Interviewer: A leucine lies amid the site on our target, an RNA-binding S4 domain-containing protein from Pseudomonadota, offering a nanobody both its greasy side chain and its backbone.

The target is: MSFRPDEAAGPGQRCDVWLFRARLFKSRALAAACITSGAVRVERAGGVQRLSRPAAAIRPGDTLIFMRGGTLVRVTVLDLGARRGPPAEARRLYTQDGPPHAHSD

The starting nanobody is: QVQLQESGGGLVQAGGSLRLSCAASGSIIERSTVGWYRQAPGKQRELVAHSGIFGTTSYADSVKGRFTISRDNAKNTVYLQMNSLKPEDTAVYYCNALVRLSTTRPERYWGQGTQVTVSS

Predicted structure:
């Protein structure tokens, strides 16, 4: 739910919901399990923190770091989205850093 | 370069309304996640509202039901309609656009800010 108080509060979306909308996980439940296990980190101005609650808010400009199929994934949130849409729509919710594993989606 | 210019701030009585505008120098609003931030004296800057490329809007709990973000892509302009204003809404309001100009990271652009003062 909450992060460090030195980050300005503001509107966001639950991390599990966003990961599902972005098609980075096949189901919301799988996204939530990954977050609860401590395998998802958020990079913001001021540092990196490990998430523990699926309801933790993420916002445009946040970078999420997690493991997917044994590969470290870094994505920067561009848009919170309205729904889990088709893959082309989902890919526009974020930009992906690092090696070209983007083809595997 | 992208430039953002806010207007519409001012002094208003509690319970009143204001409409802020943010004009972009390029035709970028349609392709951007846009938002309004505010900073009161002695406080951290906070995200008030944002609007995604697909029309999704989100609001801080403190302004839900009172503020409405909208955009007019043809005019390349973003708006913040502020109703039922309270003294606690007093702040400098900043327009923001999160724009993908590179292949890896989006770039964030800020306006210069417009003062909103709500008197009791």
């Amino acid at each position: 739910m909450s992060f460090r108080p030195d980050e300005a509060a503001g509107p966001g979306q639950r991390c599990d919901v966003w990961l599902f909308r972005a098609r980075l996980f096949k189901s919301r439940a799988l996204a939530a399990a990954c977050i609860t296990s401590g395998a998802v980190r958020v990079e913001r101005a001021g540092g990196v923190q490990r998430l523990s609650r699926p309801a933790a808010a993420i916002r445009p400009g946040d970078t999420l770091i997690f493991m997917r199929g044994g590969t470290l994934v870094r994505v920067t949130v561009l848009d919170l989205g309205a729904r889990r849409g088709p893959p082309a729509e989902a890919r526009r919710l974020y930009t992906q850093d690092g090696p070209p594993h983007a083809h595997s989606d | 370069q992208v430039q953002l210019q806010e207007s519409g701030g001012g002094l208003v009585q509690a319970g009143g309304s204001l409409r802020l505008s943010c004009a972009a120098s390029g035709s970028i609003i349609e392709r951007s996640t846009v938002g309004w931030y505010r900073q009161a004296p002695g406080k951290q800057r906070e995200l008030v509202a944002h609007s995604g490329i697909f029309g999704t809007t989100s609001y801080a709990d403190s302004v839900k039901g009172r503020f409405t973000i909208s955009r007019d892509n043809a005019k390349n302009t973003v708006y913040l309609q502020m109703n039922s204003l309270k003294p606690e809404d007093t702040a400098v309001y900043y327009c923001n656009a999160l724009v993908r100009l590179s292949t890896t990271r989006p770039e964030r652009y800020w306006g210069q800010g417009t003062q909103v003062t709500v008197s009791s």

Numbering runs sequentially along each chain, not by an antibody scheme. What kind of evidence do we have?

Designer: All structures and outcomes are computed predictions, with no experimental confirmation.

Interviewer: What does p.Thr33Asn/p.Pro106Tyr do to the nanobody?

Designer: It ranks far higher and becomes the running best. In CDR1, Asn33 keeps threonine's hydrogen bond to the target's Leu78 backbone, while its packing moves from target Pro60 to Leu78 and Asp79. In CDR3, Tyr106 covers target Thr76 and Leu78, as proline does. Neither mutation can be credited alone.

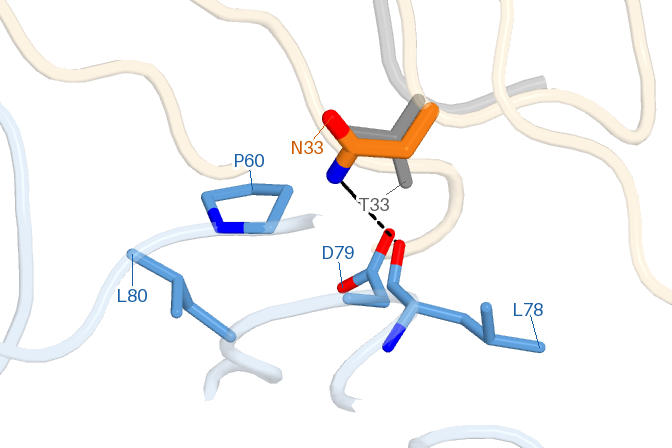
Mutation p.Thr33Asn near target Pro60, Leu78 and Asp79, with the old side chain gray, the new orange and target residues blue. Throughout, dashed lines are the polar contacts of just the one model drawn; the text follows the consensus of the predictions, so the two can differ.

Interviewer: Building on that, p.Ile53Gly/p.Tyr106Trp?

Designer: The predicted effect is strongly negative. Trp106 adds a hydrogen bond to target Thr76, but binder positions 53 and 100 both stop resting against target Arg92, which may outweigh it.

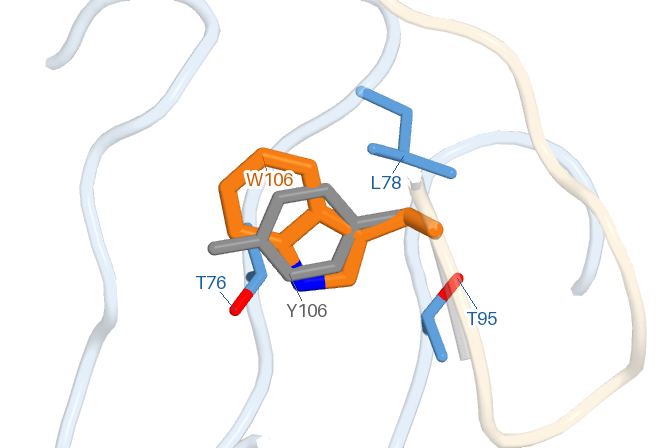
Mutation p.Tyr106Trp beside target Thr76, Leu78 and Thr95.

Interviewer: How about p.Arg100Trp/p.Tyr106Ala?

Designer: It is expected to be a weaker binder. Trp100 retains arginine's contacts with target Leu78 and Arg92, but Ala106 seems too short to cover target Thr76 and Leu78. The nanobody shifts, losing packing against target Pro11.

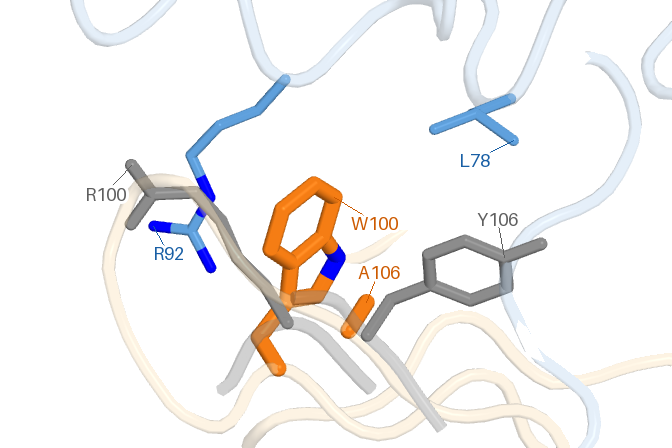
Mutations p.Arg100Trp/p.Tyr106Ala near target Leu78 and Arg92, with the old binder overlaid on the new pose.

Interviewer: And p.Gly52Lys/p.Thr56Met, in CDR2?

Designer: That ranks far lower, with no reliable placement of the nanobody. In the running best, Gly52 grazes target Asp79 and Thr56 meets target Ala82. Longer side chains may not fit there.

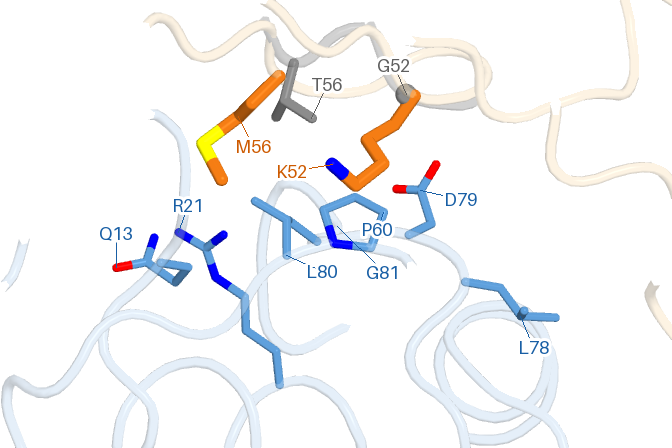
Mutations p.Gly52Lys/p.Thr56Met overlaid on the earlier pose, near target Asp79, Leu80 and Gly81.

Interviewer: What comes of p.Ser58Glu/p.Leu98Asn?

Designer: A much weaker binder is expected, and its position is uncertain. Ser58 otherwise sits against target Pro11, and Leu98 against target Pro60 and Leu78. These nonpolar surfaces probably offer little to a charge or an amide.

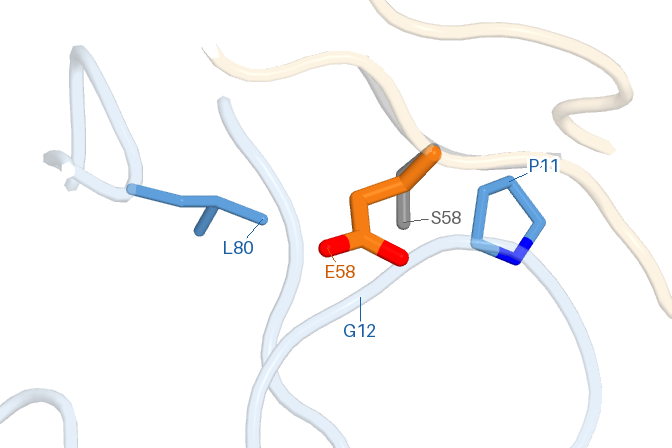
Mutation p.Ser58Glu overlaid on the earlier pose, near target Pro11 and Leu80.

Interviewer: What about p.Leu98Ile/p.Ser102Arg?

Designer: It ranks far lower, without a dependable pose. Isoleucine branches closer to the backbone than leucine and might fit target Pro60 and Leu78 poorly. But arginine also replaces a serine that skims target Thr95, so the cause stays open.

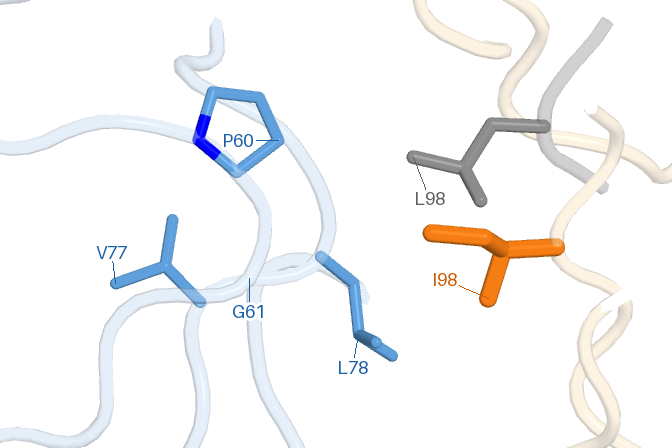
Mutation p.Leu98Ile beside target Pro60 and Leu78.

Interviewer: Where does p.Gly52Leu/p.Ile53Tyr land?

Designer: Far lower in rank, with the docking unresolved. In the running best, Ile53 leans on target Arg92 and its backbone hydrogen-bonds to target Asp79. Added bulk here or at the neighboring glycine could prevent that close approach.

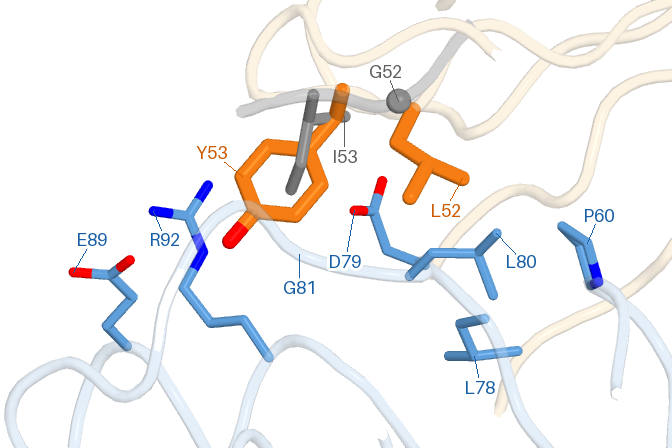
Mutations p.Gly52Leu/p.Ile53Tyr overlaid on the earlier pose, near target Asp79 and Arg92.

Interviewer: And the round with p.Phe54Leu/p.Leu98Glu?

Designer: Its predicted effect is strongly negative, and no trustworthy complex emerges. It removes the ring lying against target Asp79, Glu89, Arg92 and Leu93, and puts a charge where Leu98 meets nonpolar surface. Either could be costly.

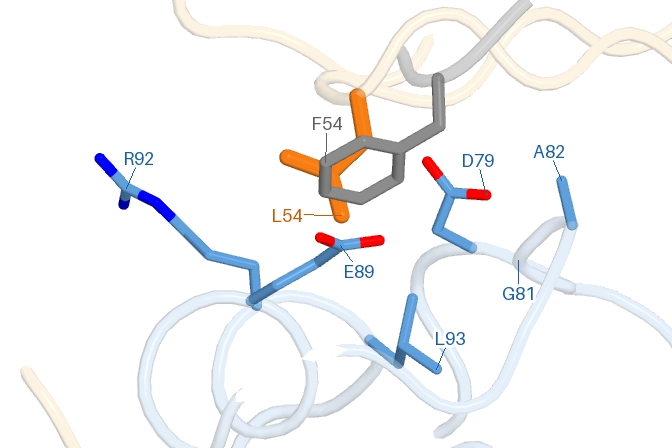
Mutation p.Phe54Leu beside target Glu89, Arg92 and Leu93.

Interviewer: How does p.Asn33Arg/p.Ser58Asp fare?

Designer: It is expected to be a much weaker binder, with no settled pose. Arginine may be too long for asparagine's place by the target's Leu78 backbone, and aspartate may suit target Pro11 less than serine does.

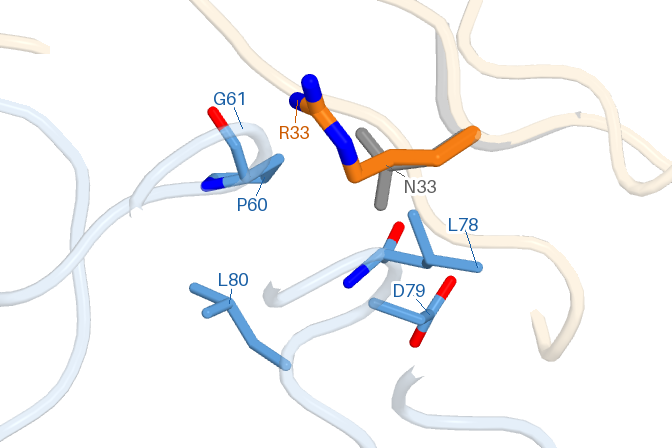
Mutation p.Asn33Arg overlaid on the earlier pose, near target Leu78 and Asp79.

Interviewer: What happens with p.Thr103Ser/p.Tyr106Pro?

Designer: It ranks far lower. Pro106 still touches target Thr76 and Leu78, but binder position 103 loses its backbone hydrogen bond to target Gln96, and Arg100 leaves target Arg92. Proline may be reshaping CDR3.

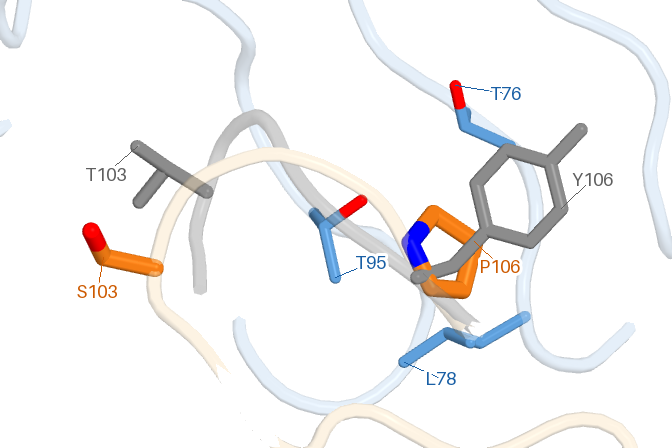
Mutations p.Thr103Ser/p.Tyr106Pro near target Thr76, Leu78 and Thr95, with the old binder overlaid on the new pose.

Interviewer: And p.Tyr59Trp/p.Leu98Phe?

Designer: The predicted effect is strongly negative. Phe98 keeps leucine's partners and adds target Gly61, position 59 stays marginal, and binder Leu47 loses target Arg59. These modest changes don't explain so large a drop.

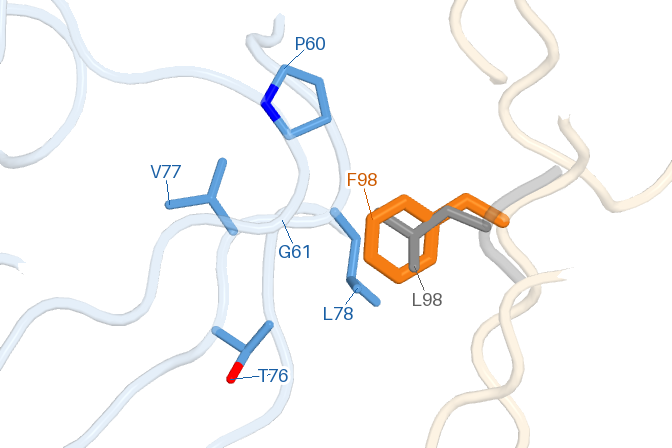
Mutation p.Leu98Phe beside target Pro60, Gly61 and Leu78.

Interviewer: What of p.Tyr59Asp/p.Arg108Gly?

Designer: That ranks lower. Asp59, like tyrosine, only brushes target Gly10 and Pro11, while Gly108 gives up a faint contact with target Pro60 and Gly61. The interface offers no clear reason.

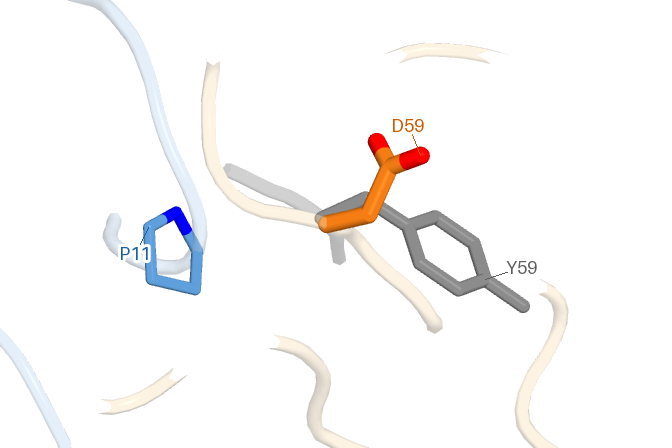
Mutation p.Tyr59Asp near target Pro11.

Interviewer: How about p.Thr103Ser/p.Tyr106His?

Designer: It is expected to be a stronger binder, and both mutations join the running best. Ser103 preserves the backbone bond to target Gln96. His106 covers target Thr76 and Leu78 like tyrosine, and adds a hydrogen bond to target Thr95. The earlier proline variant also carries Ser103, so histidine accounts for the gap between those two, plausibly by combining a flat ring with a well-placed polar atom.

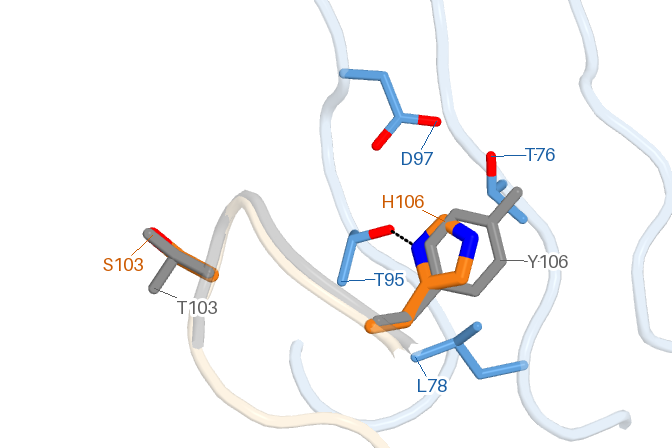
Mutations p.Thr103Ser/p.Tyr106His near target Thr76, Leu78 and Thr95.

Interviewer: From there, p.Gly52Pro/p.Phe54Asp?

Designer: It ranks far lower and cannot be placed reliably. Proline restricts a backbone that glycine leaves flexible, and aspartate replaces the ring on the target's helix with a charge that target Glu89 might repel.

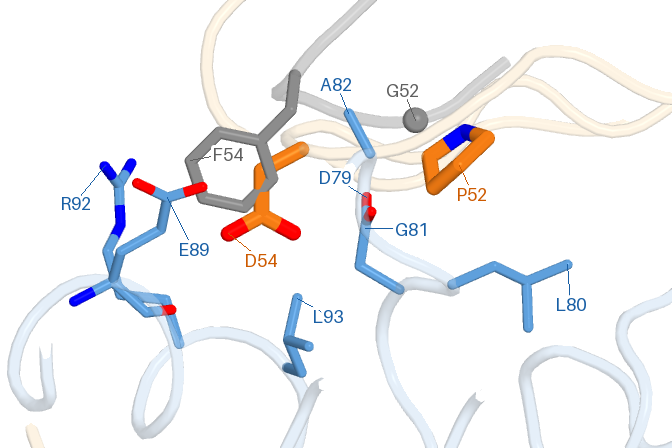
Mutations p.Gly52Pro/p.Phe54Asp overlaid on the earlier pose, near target Asp79, Glu89 and Arg92.

Interviewer: And p.Phe54Lys/p.Arg100Gln?

Designer: The predicted effect is about neutral, so the running best stands. Lys54 loses most of the helix contact, but Gln100 keeps arginine's hydrogen bonds to the backbone of target Arg91 and Tyr94. The pose shifts and binder His50 gains a bond to target Asp79, perhaps compensating.

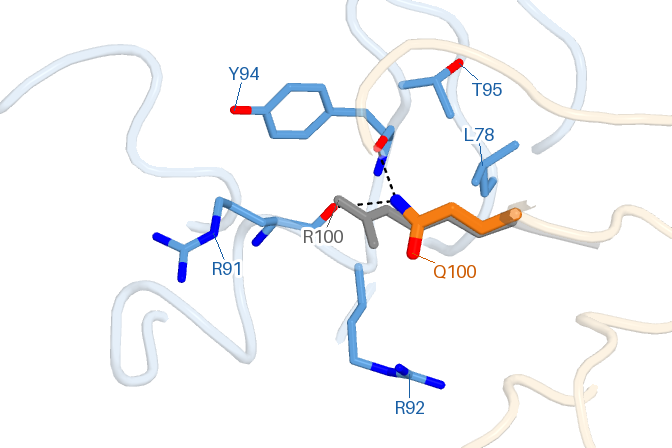
Mutation p.Arg100Gln near target Leu78, Arg91 and Tyr94.

Interviewer: What does p.Asn33Tyr/p.His50Ile give?

Designer: A weaker binder is expected. Ile50 matches histidine's contacts with target Pro11, Pro60 and Leu80. Tyr33 packs more broadly, but lacks the hydrogen bond Asn33 now makes to target Asp79, a possible cause.

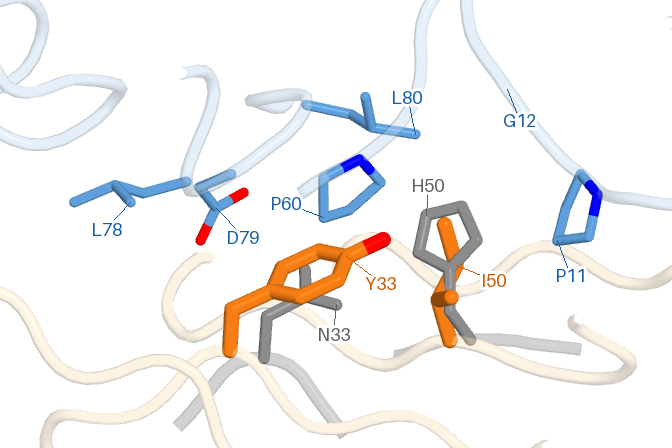
Mutations p.Asn33Tyr/p.His50Ile near target Pro11, Pro60 and Asp79.

Interviewer: How does p.Arg100Asp/p.Ser102Glu compare?

Designer: It ranks far lower, with no credible docking. Aspartate's side chain cannot donate arginine's hydrogen bonds to the target backbone, though glutamate replacing serine near target Thr95 could also contribute.

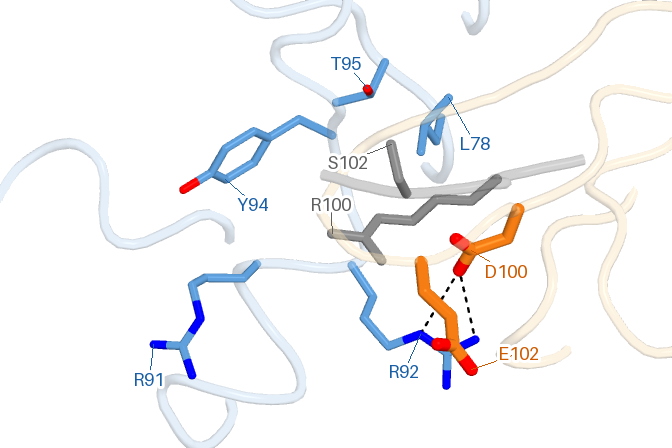
Mutations p.Arg100Asp/p.Ser102Glu near target Arg91, Tyr94 and Thr95.

Interviewer: And p.Asn33Met/p.Thr56Leu?

Designer: The predicted effect is negative. Met33 lies against target Pro60 and Leu78, and Leu56 against target Leu80, but hydrogen bonds to target Asp79 and the Gly81 backbone disappear. Greasy contact apparently doesn't repay that loss.

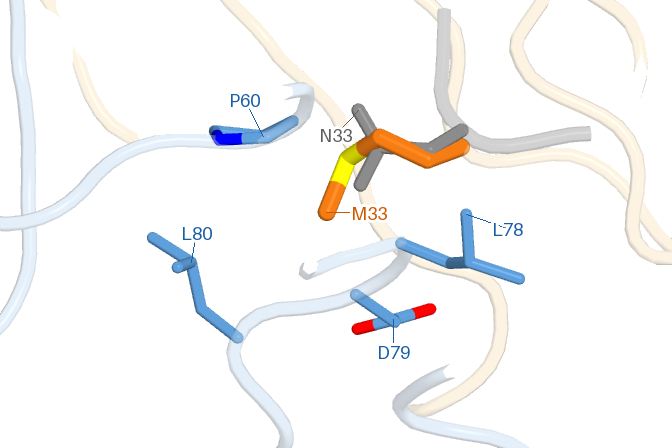
Mutation p.Asn33Met beside target Pro60, Leu78 and Asp79.

Interviewer: What about p.Arg105Pro/p.Arg108Lys?

Designer: It is expected to be a much weaker binder, its pose undetermined. Arg105 only skims target Thr95, and Arg108 target Pro60 and Gly61, so contacts explain little. Proline might distort the loop beside binder His106.

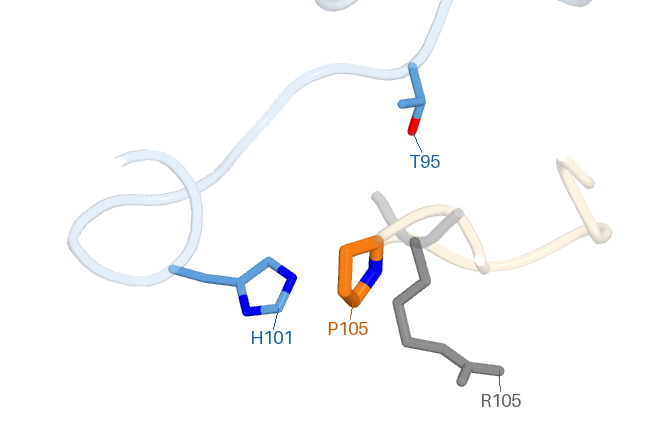
Mutation p.Arg105Pro near target Thr95 and His101.

Interviewer: Which design is best overall?

Designer: The one carrying p.Thr33Asn/p.Thr103Ser/p.Pro106His. It ranks far higher than the start, and its interface is predicted with moderate confidence.

Its sequence is: QVQLQESGGGLVQAGGSLRLSCAASGSIIERSNVGWYRQAPGKQRELVAHSGIFGTTSYADSVKGRFTISRDNAKNTVYLQMNSLKPEDTAVYYCNALVRLSSTRHERYWGQGTQVTVSS

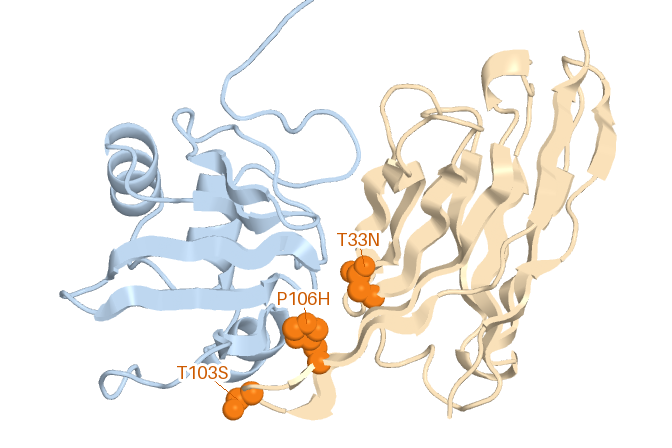
The whole final complex, target pale blue and binder pale orange, with side chains that differ from the start as orange spheres.

Interviewer: So what does this target want from a binder?

Designer: The predictions favor nonpolar packing edged with hydrogen bonds, though paired mutations leave most individual preferences tentative. They favor leucine at binder position 98 over target Pro60 and Leu78, a compact amide at 33 for target Asp79, and histidine at 106 across target Thr76, Leu78 and Thr95. Binder position 100 appears to need a long hydrogen-bond donor, arginine or perhaps glutamine, while the backbone at 103 pairs with target Gln96.

In CDR2, they favor keeping Gly52, Ile53 against target Arg92, Thr56 by target Gly81, and His50 and Ser58 on target Pro11. The binder's Phe54 suits the helix, but lysine is tolerated alongside Gln100.

They disfavor designs with Leu98 replaced, bulk at 33 or 52, acidic side chains at 54, 58 or 100, or proline at 52, 105 or 106.